The target is a SpoIIAA-like protein from Cytophagales. Its binding site is a largely hydrophobic stretch of helix, bordered by loops and some charged side chains.

Target sequence: MNSPVNRLFLENAVGRVEEDVHGFIRLQYHPGPRNSNSWQALMQHAKELLARQGRGLMLIDQQRMAPFKPAEQTWLLEQWLPSAIVDGGYRYGAILQAHDVFARLAMDTVRTQARDLHLTYRYFTDEAAAVAWLLAQYKA

We start from a 66-residue minibinder: MPRLTYRQADALLRTIEALYAAYNYIEARLSSMGGRARRRGKARMARYARTANAIQDRIDRYGPKN

In silico complex, binder last:
């Protein structure tokens, strides 16, 4: 039995993940390089929140994010994304684009290589537009 | 400043891609570098990133419009 309104979150040096009151999961990256254990813990919690919420919607705030290293890109594509889809029900990711152009290029490599997965990414520069798009995917 | 042509914007994008490749080349080798070389490598990576972002800002402000 779950509490009716209980926002579960995790925050560490890599970022913060939480359930948003509007019914999607919000992942926000902090700036700077990422410790692998902390990043994987954050991403594991994101998957758990996706599964718990059950709508497959995530807003990914990459605005201050450092570029994903090649090893991080590989881990996302081969490990995290497949399990987030299968175990977490992940379906739609709205990305608030990074300010850093290299971070944008690294993420676009991930998106392009993830095109065959059962997942849709879309880029935004405006959070309200990103949220509106996410909510439209479930309510439609 | 006048608008960039499509050819000029494309050349700048290719320069960003070259800087990204150089950045990644250094990053992949940081763990094999000694302390001084590693610090110099990180400084070069930071310069490449700053240069690429300045170029992207120029494209955003002066690039061809839709």

The site centres on target residues V101, F102, L105 and A106, which face the binder's two helices. All structures and outcomes here are model predictions, and experiments might show something different. Each trial makes substitutions in the template, meaning the best design so far, and is judged against it.

Trial 1 is Q56E. Q56, on binder helix 2, rests against target V101. What's the verdict on turning its amide into an acid?

Prediction: Unfavourable, with weaker binding expected. E56 keeps the V101 contact and adds a salt bridge to target R104, so the contacts alone don't explain the loss. A new charge pair is no guarantee of a gain.

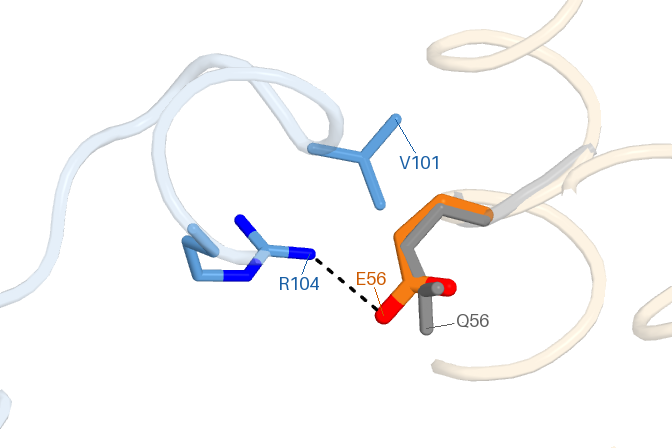
Q56E beside target V101 and R104, with the old side chain gray, the new one orange and target residues blue. The close-ups each come from a single predicted structure, whose polar contacts are dashed; the text follows the consensus of the predictions, so the two can differ.

Trial 2 pairs Y23L on helix 1 with A52L on helix 2. Both original residues lie against target F102. Which bin does this go in: stronger binder, weaker binder or no change?

Prediction: A far weaker binder in the model, which cannot place it reliably on the target. Losing an aromatic partner for F102 could be responsible, as could crowding at position 52.

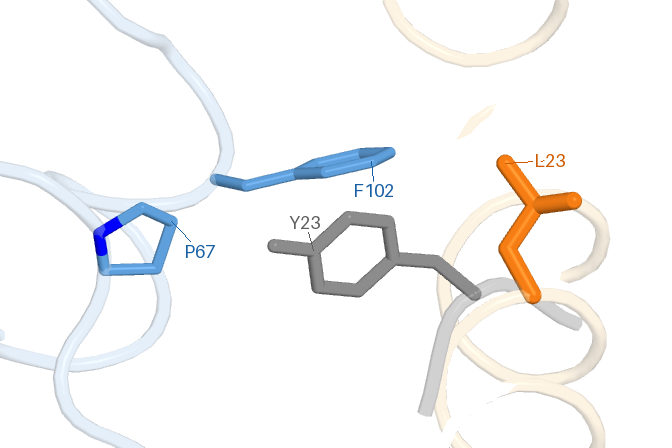
Y23L overlaid on the template's pose, with target P67 and F102.

Trial 3 is Y20I. On helix 1, Y20 spans target F102, L105 and A106. Would isoleucine hurt how this binder sticks?

Prediction: Yes, it's predicted to hurt badly, leaving no dependable bound arrangement. Isoleucine is hydrophobic, but its short, branched shape probably cannot cover the surface that the ring does.

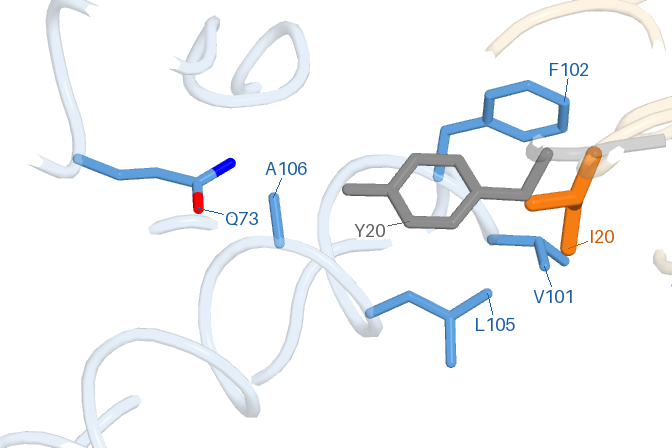
Y20I with target Q73, V101, F102, L105 and A106.

Trial 4 combines Y20E with R47E. Y20 covers the hydrophobic patch, while R47, on helix 2, has no lasting contact with the target. What's the verdict?

Prediction: Strongly unfavourable, with much weaker modelled binding and no trustworthy pose. A charge on that patch is a plausible cause, though this pair cannot separate the two substitutions.

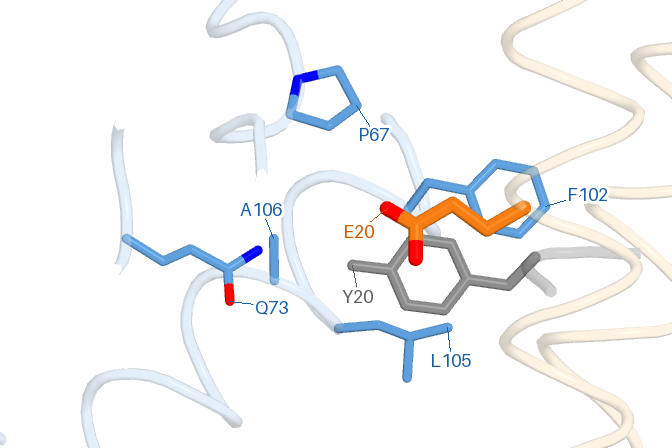
Y20E with target P67, Q73, F102, L105 and A106.

Trial 5 makes L19V and A52V. L19, on helix 1, only grazes target F102, whereas A52 sits against it. Stronger, weaker or unchanged?

Prediction: Much weaker by computation, with the binder's placement uncertain. Valine may be too bulky at 52, or shortening L19 may disturb the packing between the binder's helices.

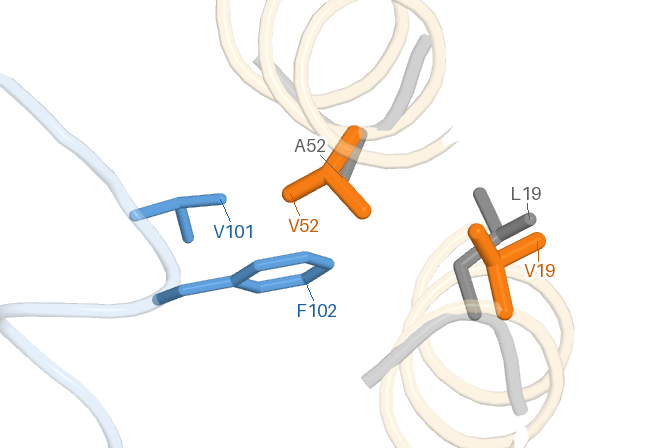
A52V and L19V overlaid on the template's pose, with target V101 and F102.

Trial 6 enlarges the same two neighbours of target F102, through L19F and A52L. Would the extra hydrophobic bulk hurt?

Prediction: Yes, a large loss of binding is expected, and no convincing complex emerges. Position 52 may have little room, but each of these enlargements comes with a second substitution, so the blame is unsettled.

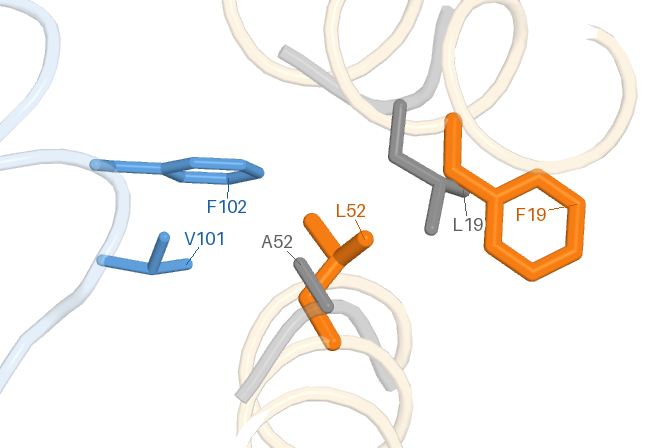
A52L and L19F overlaid on the template's pose, with target V101 and F102.

Trial 7 joins L19I to N53S. L19 brushes target F102, while N53, on helix 2, touches target V101 and hydrogen-bonds to its backbone. How do you judge this pair?

Prediction: Very unfavourable. Computed binding falls sharply and the pose is unresolved. Serine may be too short to reach that backbone, although branching at position 19 could also contribute.

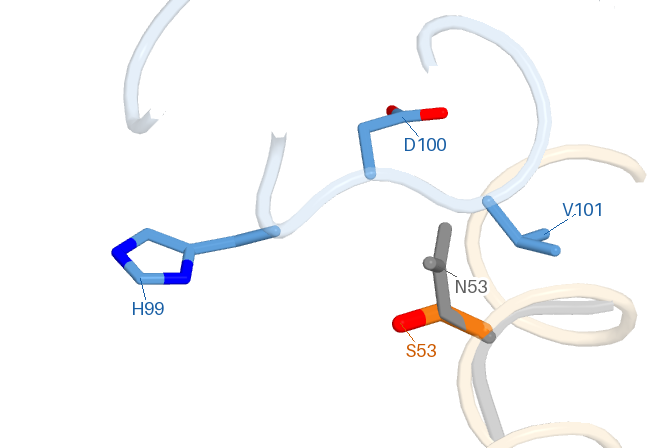
N53S overlaid on the template's pose, with target H99, D100 and V101.

Trial 8 is Y48A, which removes a helix 2 ring that makes only glancing contact with target F102. Where does it belong: stronger binder, weaker binder or no change?

Prediction: Essentially no change in modelled binding. A48 also just skims F102, suggesting that the ring adds little here. The template keeps Y48.

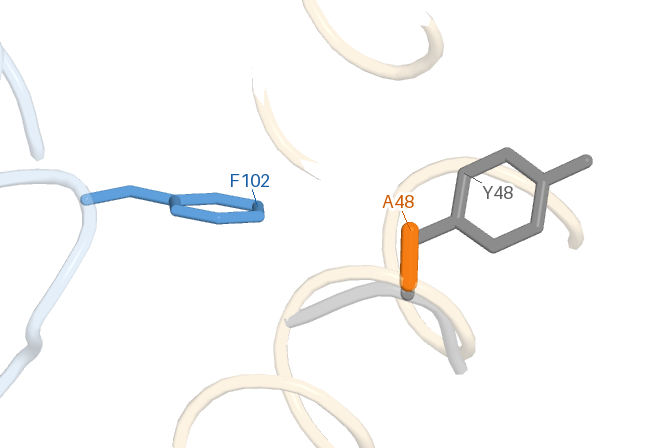
Y48A with target F102.

Trial 9 makes Y20E alone, replacing the ring that lies across target F102, L105 and A106. Would it hurt with binder R47 left in place?

Prediction: Yes, it should hurt severely, and the model finds no reliable fit. Y20E is therefore enough by itself. As with isoleucine, the broad ring is gone, and glutamate probably adds the cost of stripping water from a charge.

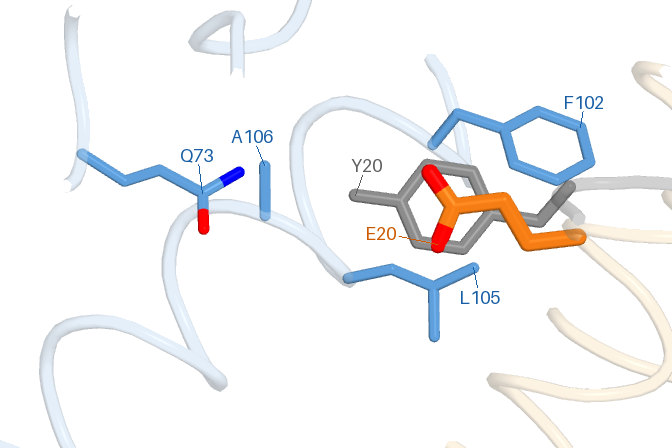
Y20E with target Q73, F102, L105 and A106.

Trial 10 brings together E27K and Y48F. E27, on helix 1, lies against target K69, and Y48 is at the fringe of target F102. What's the verdict here?

Prediction: Unfavourable, with far weaker binding expected and no settled pose. A lysine facing K69 could be repelled. Since position 48 tolerates alanine, E27K is the likelier culprit, but it is not tested alone.

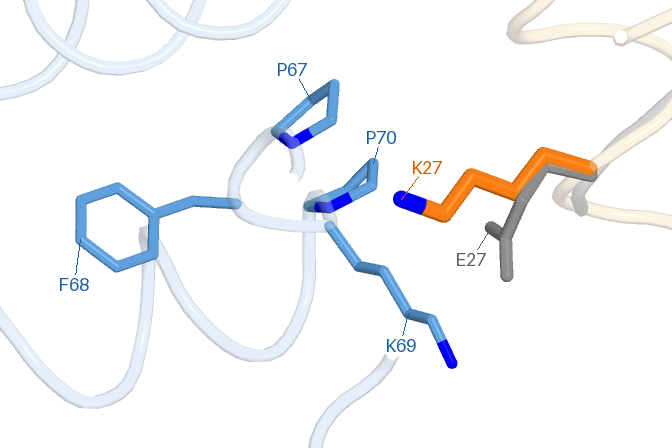
E27K overlaid on the template's pose, with target P67, F68, K69 and P70.

Trial 11 makes A49M and Q56D, both on helix 2. A49 touches target F102, and Q56 touches target V101. Is the result stronger, weaker or the same?

Prediction: A stronger binder in the model. M49 retains F102 and reaches target P67 and D100, while D56 retains V101 and forms a salt bridge with target R104. Wider packing or the charge pair could help. Glutamate makes that bridge too and fares worse, so any benefit from aspartate may depend on its shorter side chain. Both substitutions enter the template.

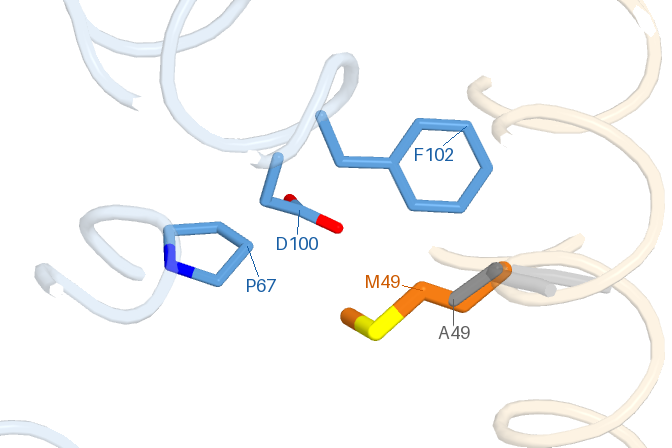
A49M with target P67, D100 and F102.

Trial 12 is A52E, made in this new template. The methyl group of A52 sits against target F102. Would glutamate there hurt the binder's grip?

Prediction: Yes, it's predicted to hurt greatly, with no credible bound structure. Burying a charge is probably costly. Together with the valine and leucine variants, this points to a snug space suited to a small side chain.

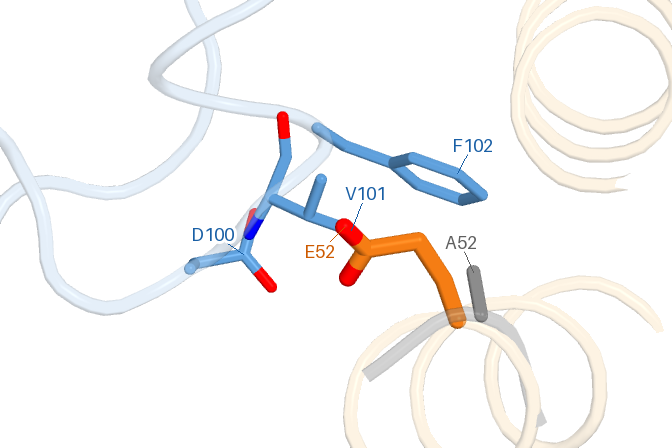
A52E overlaid on the template's pose, with target D100, V101 and F102.

Trial 13 combines M49A with N66Q. M49 contacts target P67, D100 and F102, while N66, in the binder's terminal loop, has no consistent target partner. What's your verdict?

Prediction: Neutral, with computed binding about the same. A49 touches only F102, Q66 gains no steady contact, and binder N53 loses a hydrogen bond to target D100. Those lost contacts appear dispensable, which suggests that Q56D supplies much of the gain in trial 11, provided N66Q is not compensating. The template keeps M49 and N66.

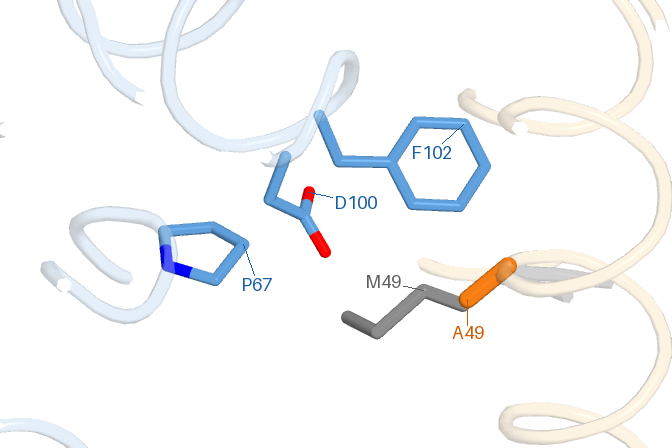
M49A with target P67, D100 and F102.

Trial 14 is L19N, putting a polar amide where leucine lightly touches target F102. Which bin: stronger, weaker or no change?

Prediction: Far weaker expected binding, without a well-defined pose. So slight a contact doesn't explain so large a loss. L19 may instead help hold the binder's helices together, a job that asparagine does poorly.

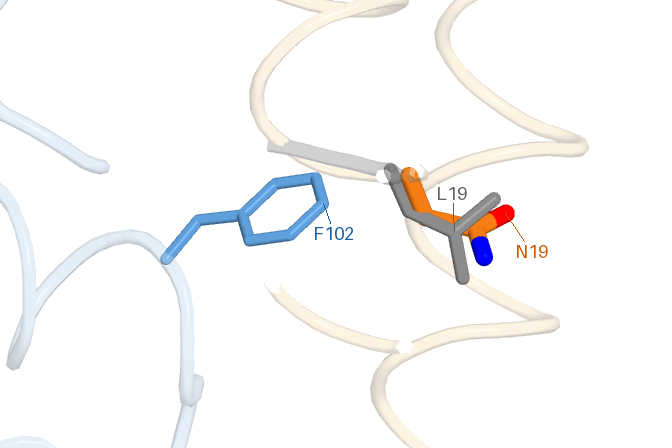
L19N overlaid on the template's pose, with target F102.

Trial 15 makes Y23L by itself, exchanging a ring that leans on target F102 for an aliphatic side chain. Would that hurt?

Prediction: Yes, modelled binding drops steeply, and the binder's position becomes uncertain. The loss needs no help from A52L. Leucine probably lacks the reach and flat face that tyrosine offers F102.

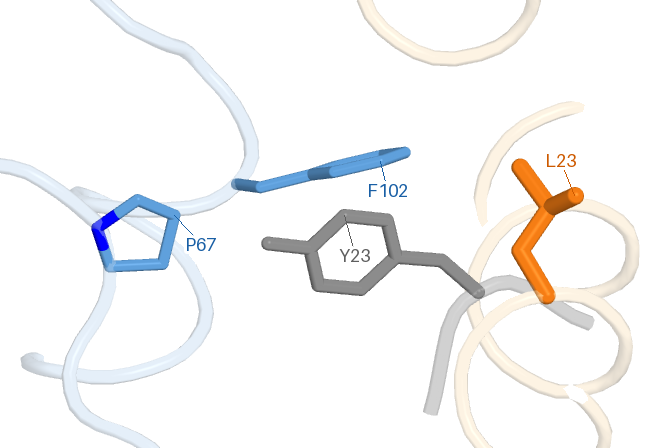
Y23L overlaid on the template's pose, with target P67 and F102.

Trial 16 is E17L. E17, on helix 1, makes no sustained contact with the target. What's the verdict on leucine?

Prediction: Favourable, as binding is expected to improve. L17 settles against target L105, probably extending the hydrophobic interface where a charged side chain has little to offer. E17L joins the template.

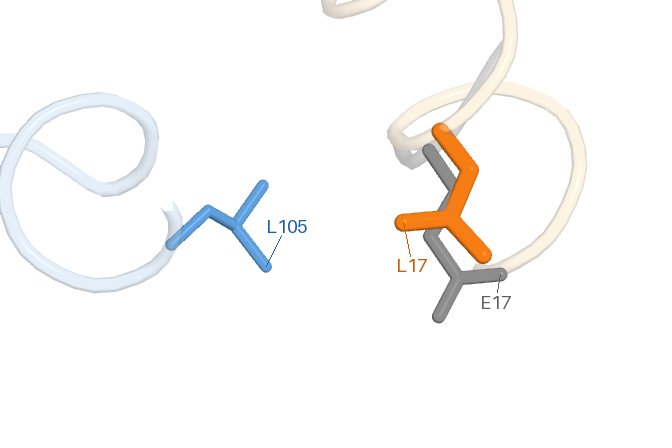
E17L with target L105.

The best design overall carries E17L, A49M and Q56D. It is predicted to bind far better than the starting design, and its interface is modelled with confidence.

Final sequence: MPRLTYRQADALLRTILALYAAYNYIEARLSSMGGRARRRGKARMARYMRTANAIDDRIDRYGPKN

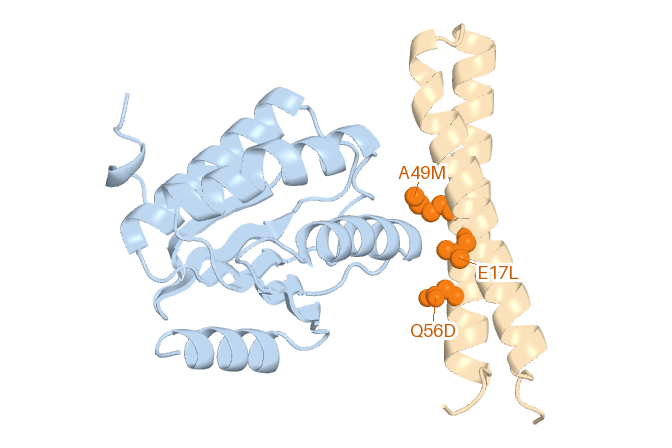
The whole final complex, with the target pale blue, the binder pale orange and side chains that differ from the start as orange spheres.

So what does this target want from a binder? The predictions favour a close hydrophobic fit around target V101, F102 and L105. On binder helix 1, that means tyrosines at 20 and 23 against F102, with Y20 also covering L105 and A106 and hydrogen-bonding to the A106 backbone. Binder I16 meets target V101, and L17 extends the cover over target L105. On helix 2, they favour a small alanine at 52, while positions 48 and 49 tolerate either alanine or the larger residue tried.

Around that core, the favoured design has binder N53 hydrogen-bonding to target D100 and the V101 backbone, E27 beside target K69, and D56 paired with target R104, although the case for each rests on paired substitutions. The predictions argue against replacing the rings at 20 and 23, enlarging or charging position 52, making L19 polar, placing glutamate at 56 and, more tentatively, facing target K69 with a positive charge.